Client: How does a nanobody grip a helical surface where leucines and isoleucines lie among acidic side chains? The target is a bacterial YlbF family regulator.

Target sequence: MKLLKLKTKDPEQASTLLQEAISNELKLIQTGIDQLQAEIRTFEQKYRQSSKEFFRKYQQGKAGDQSDFIDWAGLYQLLLDLRQESLQLKEIEICN

Starting nanobody: QVQLVESGGGLVQAGGSLRLSCAVSGREFRLPLWGWFRQAPGKEREFVATITKSRGFPLYADSVKGRFTISRDTAKNMVFLQMNSLKIEDTALYYCAVLDLLGLGRSVGRPGYTYWGQGTQVTVSS

Modelled complex:
Amino acid sequence: MKLLKLKTKDPEQASTLLQEAISNELKLIQTGIDQLQAEIRTFEQKYRQSSKEFFRKYQQGKAGDQSDFIDWAGLYQLLLDLRQESLQLKEIEICN
Amino acid sequence: QVQLVESGGGLVQAGGSLRLSCAVSGREFRLPLWGWFRQAPGKEREFVATITKSRGFPLYADSVKGRFTISRDTAKNMVFLQMNSLKIEDTALYYCAVLDLLGLGRSVGRPGYTYWGQGTQVTVSS
């Protein structure tokens, strides 16, 4: 675990504000993840294929560019991005 | 409000290159997905490329793979499209677009992006 140094005139107030900001961001990200998962599930059911396998084929050009596949691939790439960001925020420990 | 301003378009010979830029300004919200689209005369707007803000995951339309590269500068809120080996078929008005995180559910895919630029013209001559 590595430390991040921050300068502030009021460390206790800054710690509280940062914890609230991280908590609020995590809630927003989780709402986005839940919505993406629901939409992605409809594509997985329609095409009877996992998003992971579909996305691999799409990136290799083996799936084509029909409208559903563009939407599915876009949703999946964003889901992966939000999950990584959520994990990174959850790892932050504010020590005071 | 969010504004997108494209630049870098112009007239270029087939086989040539152009680099498009898009500056995102104004009060930003969570804009996790950025993209380039294009519209040729008489055709519907089509997907060119997207990139995620955080991890930089690019996706490309089959017609541009290997020739176009999307990139971004998150510190400057800019997205770029490097276009190489240009073809006459690439002639179009190129739009920058961004998706607002709060618009999820209806905003992924076309035309679901939240904010759009006015476009920059790319014309490829023989």

Consultant: It has to cover the oily patches without leaving buried polar groups unpartnered. All structures and outcomes here are computed, not measured. Numbering runs sequentially along each chain, with no antibody scheme, and CDR1 to CDR3 are the binder's variable loops.

Client: The first step changes Gly109 to Tyr in CDR3. How does that rank against the starting design, our running best?

Consultant: Level with it in predicted binding. Neither glycine nor tyrosine keeps steady contact with the target, so the ring appears to add little, although the binder's Pro58 gains a backbone hydrogen bond to the target's Gln77. Gly109 stays.

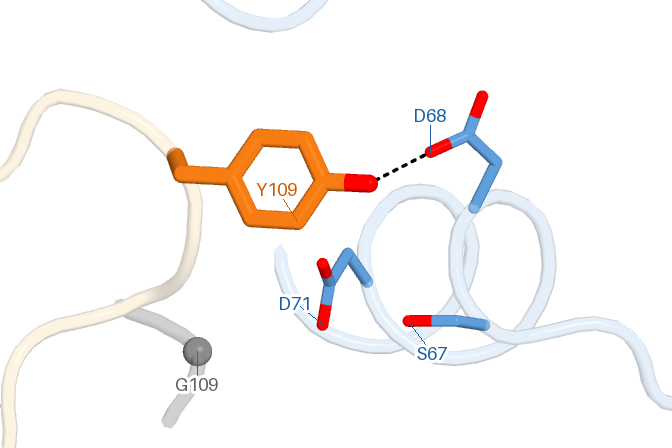
Gly109 to Tyr near the target's Ser67, Asp68 and Asp71, with the old side chain gray, the new one orange and target residues blue. Dashes in these pictures mark polar contacts in a single prediction; the text counts only contacts that most of the models share.

Client: Compare Leu59 to Arg, in CDR2, with the running best. Which binds more tightly?

Consultant: The running best is predicted to. Leu59 nestles against the target's Phe55, Tyr58, Ala73 and Gln77, while the arginine variant has no reliable placement. A long, charged side chain probably suits this largely nonpolar patch poorly, and leucine stays.

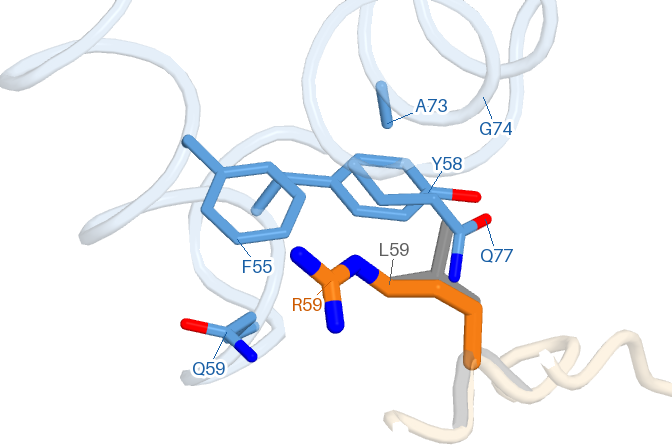
Leu59 to Arg, laid onto the earlier pose beside the target's Phe55, Tyr58, Ala73 and Gln77.

Client: Is Thr52 to Lys, also in CDR2, worse at binding?

Consultant: Yes, it is predicted to be worse. Thr52 touches the target's Gln77 and hydrogen-bonds to its Asp81. Lysine might seem a natural partner for aspartate, but the variant cannot be docked with confidence. It may be too long for the space, so we keep threonine.

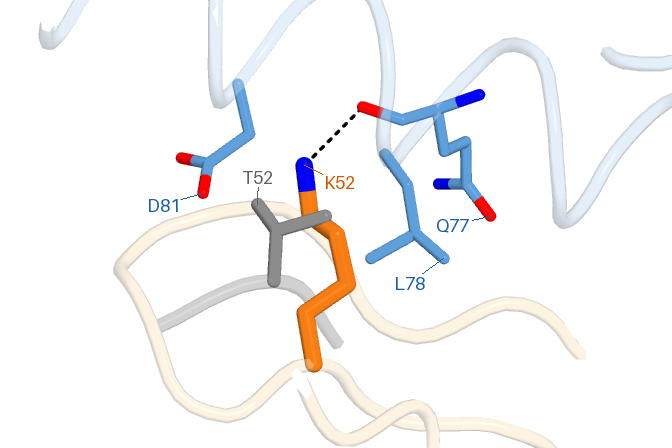
Thr52 to Lys with the target's Gln77, Leu78 and Asp81.

Client: Where do Thr50 to Val and Phe57 to Tyr in CDR2, together with Leu101 to Gly in CDR3, rank?

Consultant: Below the running best in the predictions, so all are dropped. Thr50 has no steady contact, Phe57 rests on the target's Gln77, and Leu101 covers its Leu28 and Leu82. The variant's pose is uncertain. Losing the leucine's hydrophobic cover is a plausible cause, but the changes cannot be separated.

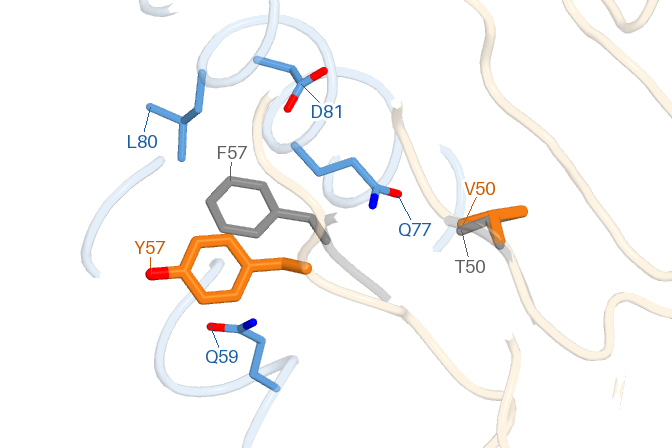
Phe57 to Tyr and Thr50 to Val, laid onto the earlier pose near the target's Gln59, Gln77, Leu80 and Asp81.

Client: Which binds more tightly, Arg30 to Tyr in CDR1 or the running best?

Consultant: Neither, as modelled. Arg30 forms a salt bridge with the target's Glu25 and leans on its Leu28. Tyrosine gives up the bridge but lies against Leu28 and Ile29 of the target, perhaps an even trade of charge pairing for nonpolar contact. Arg30 stays.

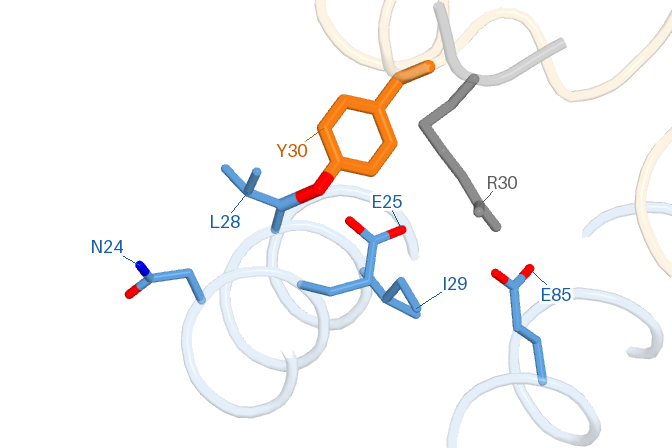
Arg30 to Tyr with the target's Glu25, Leu28 and Ile29.

Client: Is Gly109 to Ile, in CDR3, worse?

Consultant: No, it is predicted to be far better and becomes the running best. Where glycine makes no steady contact, isoleucine meets the target's Ser67, Ile70 and Asp71, with a backbone hydrogen bond to Asp71. The binder's Ser107 also gains a bond to that aspartate, and its Arg106 reaches the target's Glu39, though its Asp62 loses a backbone bond to the target's Asp65. A compact, branched side chain seems to seat this loop as tyrosine does not.

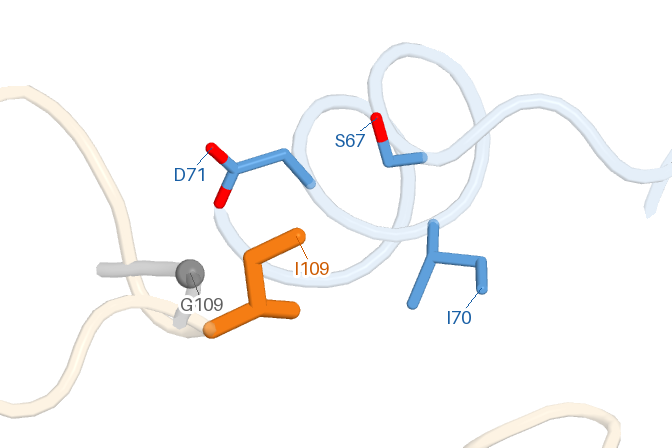
Gly109 to Ile with the target's Ser67, Ile70 and Asp71.

Client: How does Pro32 to Ile, in CDR1, rank?

Consultant: Level with the running best, by prediction. Both residues touch the target's Leu78 and Leu82, so isoleucine seems to do the same nonpolar job, with minor contacts shifting elsewhere. It is not carried forward.

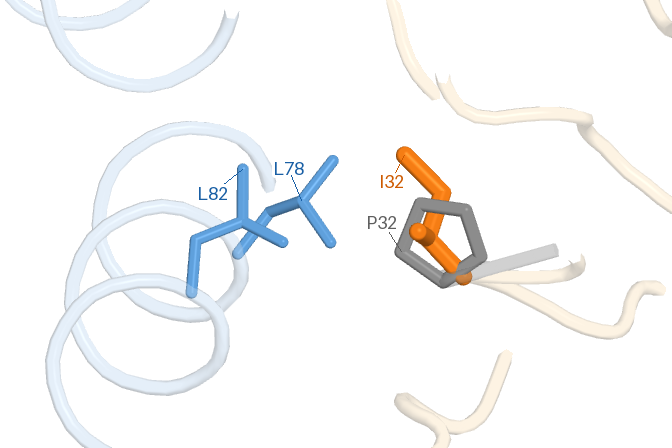
Pro32 to Ile with the target's Leu78 and Leu82.

Client: Compare Pro32 to Arg in CDR1, Phe57 to Leu in CDR2 and Leu102 to Arg in CDR3, made together, with the running best.

Consultant: The variant is expected to bind more tightly and takes over as the running best. Arg32 gives up the target's Leu78 but keeps its Leu82 and adds a salt bridge to its Glu85. Leu57 rests on the target's Gln77 as phenylalanine does, and Arg102 lies against the target's Leu28, which leucine only grazes. Arginine's long stem and charged tip suit a leucine beside a glutamate, but the credit belongs to the set.

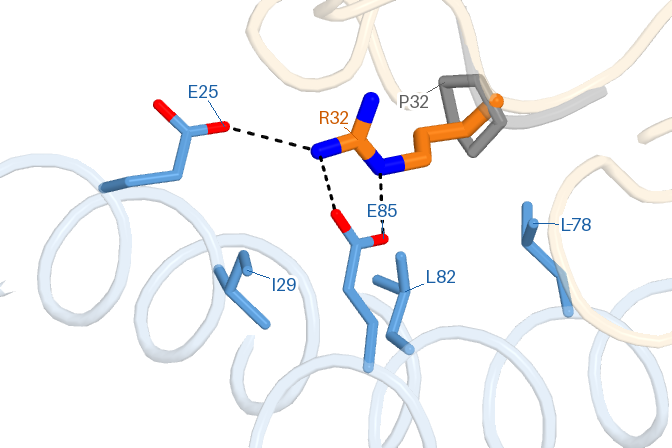
Pro32 to Arg with the target's Glu25, Leu78, Leu82 and Glu85.

Client: Is Arg32 to Asn worse?

Consultant: Yes, far worse in the predictions, so Arg32 stays. Asparagine loses the target's Leu82 and the bridge to Glu85, merely brushes Leu78, and the binder adopts a different pose. It offers neither arginine's charge nor the nonpolar surface of proline or isoleucine, which may explain the drop.

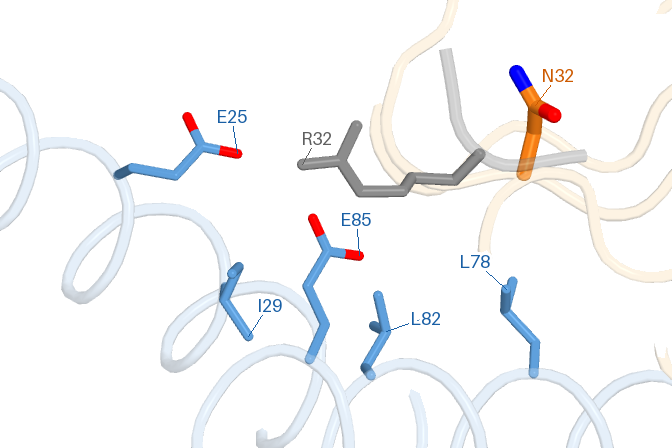
Arg32 to Asn with the target's Leu78, Leu82 and Glu85.

Client: Where do Thr52 to Tyr and Gly56 to Pro in CDR2, with Ser107 to Lys in CDR3, rank?

Consultant: Far below the running best in predicted binding, and none is kept. Tyr52 hydrogen-bonds to the backbone of the target's Gly74 but loses threonine's bond to Asp81. Position 56 makes no steady contact either way, though proline could strain the loop. Lys107 replaces serine's hydrogen bond to the target's Asp71 with a salt bridge, while the binder's Val108 loses its backbone bond there. No single cause is isolated, but a new salt bridge clearly guarantees nothing.

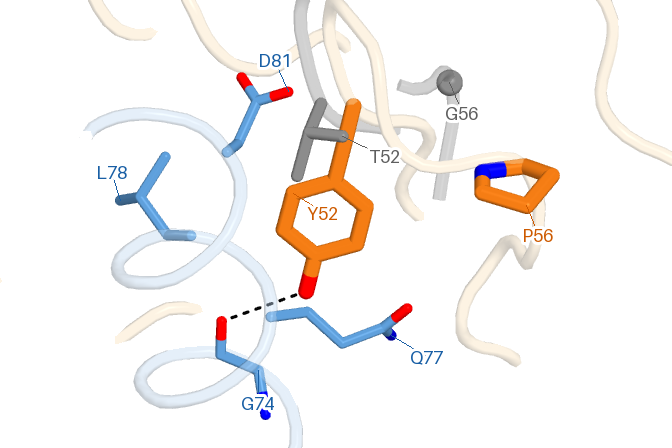
Thr52 to Tyr and Gly56 to Pro with the target's Gly74, Gln77, Leu78 and Asp81.

Client: Which binds more tightly, the running best or a variant with Arg102 to Leu, Arg106 to Tyr and Ser107 to Val, all in CDR3?

Consultant: The running best, by a wide predicted margin, so it stands. The pose shifts, and Leu102 only skims the target's Leu28. Tyr106 lies on that leucine in place of arginine's bridge to the target's Glu39, and Val107 moves to the target's Gln35. The binder's hydrogen bonds to Asp71 from positions 107 and 108 disappear, so the loop may have lost its polar anchoring.

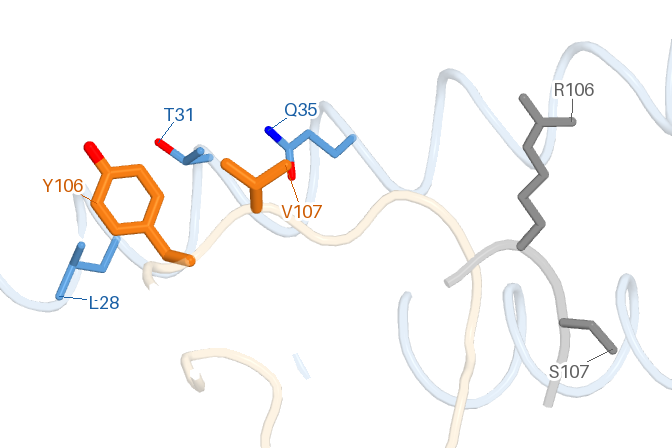
Arg106 to Tyr and Ser107 to Val with the target's Leu28, Thr31 and Gln35.

Client: Is Leu57 to Ile in CDR2, with Leu104 to Met and Arg106 to Trp in CDR3, worse?

Consultant: No, the predictions are comparable, and the running best stays. Ile57 touches the target's Tyr58 and Gln59 and bonds to Gln77 through its backbone. Met104 keeps leucine's contacts with the target's Gly32 and Leu36 and adds Leu78. Trp106 lies against the target's Glu39 without a salt bridge, so that bridge is probably dispensable, unless the other changes compensate.

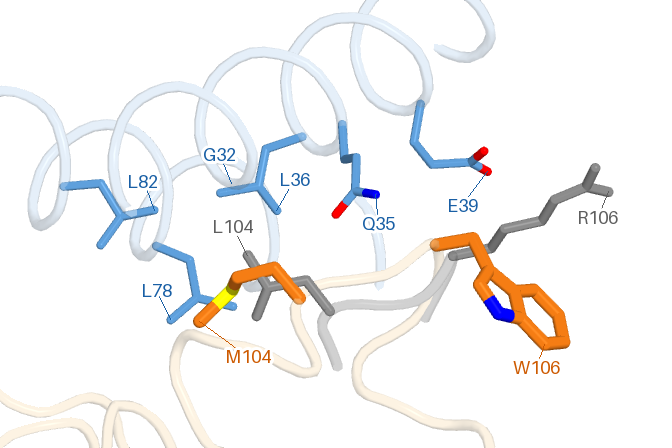
Leu104 to Met and Arg106 to Trp with the target's Gly32, Leu36, Glu39 and Leu78.

Client: How does Leu57 to Gln rank on its own?

Consultant: Level with the running best, as computed. Glutamine trades leucine's contact with the target's Gln77 for a backbone hydrogen bond to it, and touches the target's Gln59. This position seems to accept polar and nonpolar side chains alike. Leu57 stays.

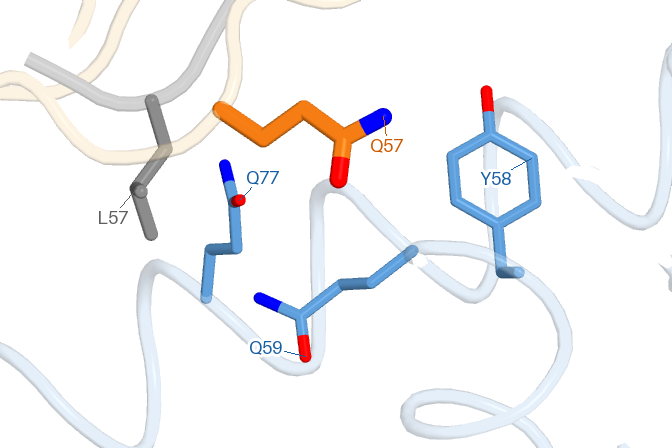
Leu57 to Gln with the target's Tyr58, Gln59 and Gln77.

Client: Compare Ser54 to Ile, in CDR2, with the running best.

Consultant: The variant is predicted to bind more tightly and is the new running best. The hydrogen bond to the target's Asp81 comes from the backbone, so it survives, and isoleucine adds contact with Asp81, Gln84 and Glu85 on that helix. Even polar residues have carbon stems, which it probably covers better than serine can.

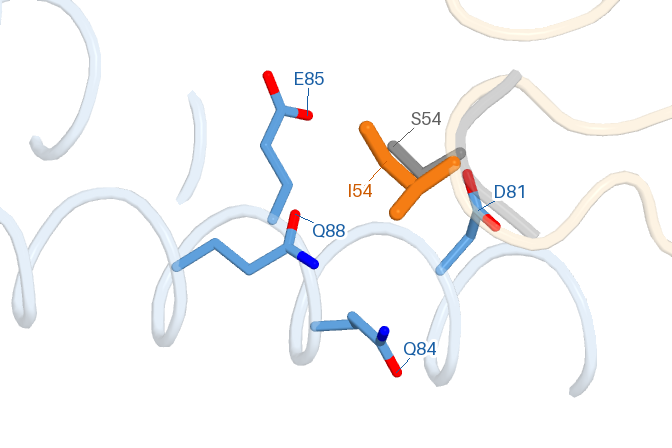
Ser54 to Ile with the target's Asp81, Gln84, Glu85 and Gln88.

Client: Is Ile109 to Val, in CDR3, worse?

Consultant: No, they are comparable in the model. Valine keeps the target's Ile70 but loses Ser67 and Asp71, including the backbone bond. Branched, nonpolar contact with Ile70 may therefore be what counts most here. Ile109 stays.

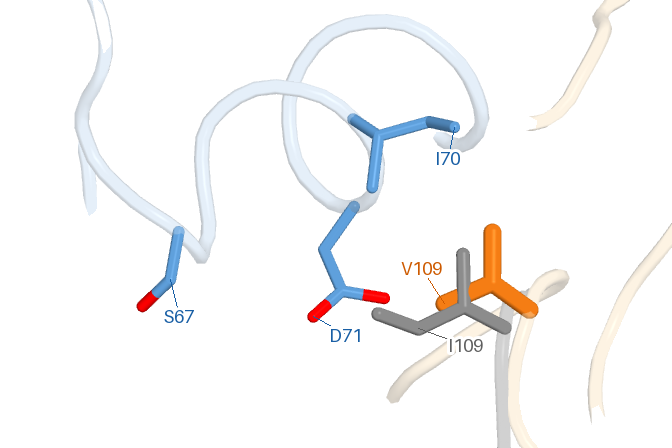
Ile109 to Val with the target's Ser67, Ile70 and Asp71.

Client: Where do Leu57 to Phe in CDR2, with Gly105 to Ser and Ser107 to Gly in CDR3, rank?

Consultant: Far below the running best in predicted binding, so all are dropped. The pose shifts, and Phe57 reaches the target's Phe55 and Gln59, with a backbone bond to Gln77. Position 105 goes from grazing the target's Glu39 to grazing its Leu28, Thr31 and Gln35. Gly107 loses serine's hydrogen bond to the target's Asp71, and the binder's Lys53 loses its bridge to the target's Glu85. Since the starting design accommodates Phe57, the CDR3 changes are likelier causes, though neither is isolated.

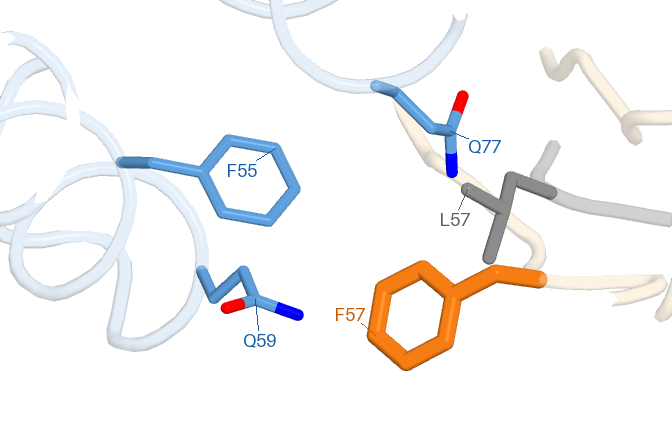
Leu57 to Phe with the target's Phe55, Gln59 and Gln77.

Client: Which design is best overall?

Consultant: The one carrying Pro32 to Arg, Ser54 to Ile, Phe57 to Leu, Leu102 to Arg and Gly109 to Ile. It is predicted to bind far better than the start, with a confidently modelled interface.

Final nanobody: QVQLVESGGGLVQAGGSLRLSCAVSGREFRLRLWGWFRQAPGKEREFVATITKIRGLPLYADSVKGRFTISRDTAKNMVFLQMNSLKIEDTALYYCAVLDLRGLGRSVIRPGYTYWGQGTQVTVSS

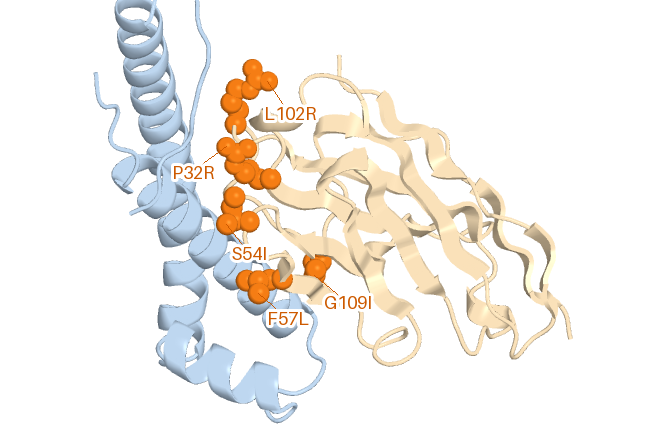
The final complex, with the target pale blue, the binder pale orange and side chains that differ from the start as orange spheres.

Client: So what does this target want from a binder?

Consultant: The predictions favor nonpolar cover with well-placed polar partners. That means a branched hydrophobic residue at binder position 109 against the target's Ile70, Leu59 against its Tyr58 and Ala73, and Ile54 along its Asp81, Gln84 and Glu85. The binder's Leu101 covers the target's Leu28, Ile29 and Leu82, while Arg32 touches Leu82 and bridges to Glu25 and Glu85.

Small hydroxyl side chains appear to suit the target's aspartates, with Thr52 at Asp81 and Ser107 at Asp71, supported by backbone bonds from neighboring binder residues. Every variant replacing either fares worse, though Ser107 never changes alone. Binder positions 30 and 57 look more tolerant. The predictions argue against arginine at 59, lysine at 52, asparagine at 32, and combinations that pull CDR3 away from the target's Asp71.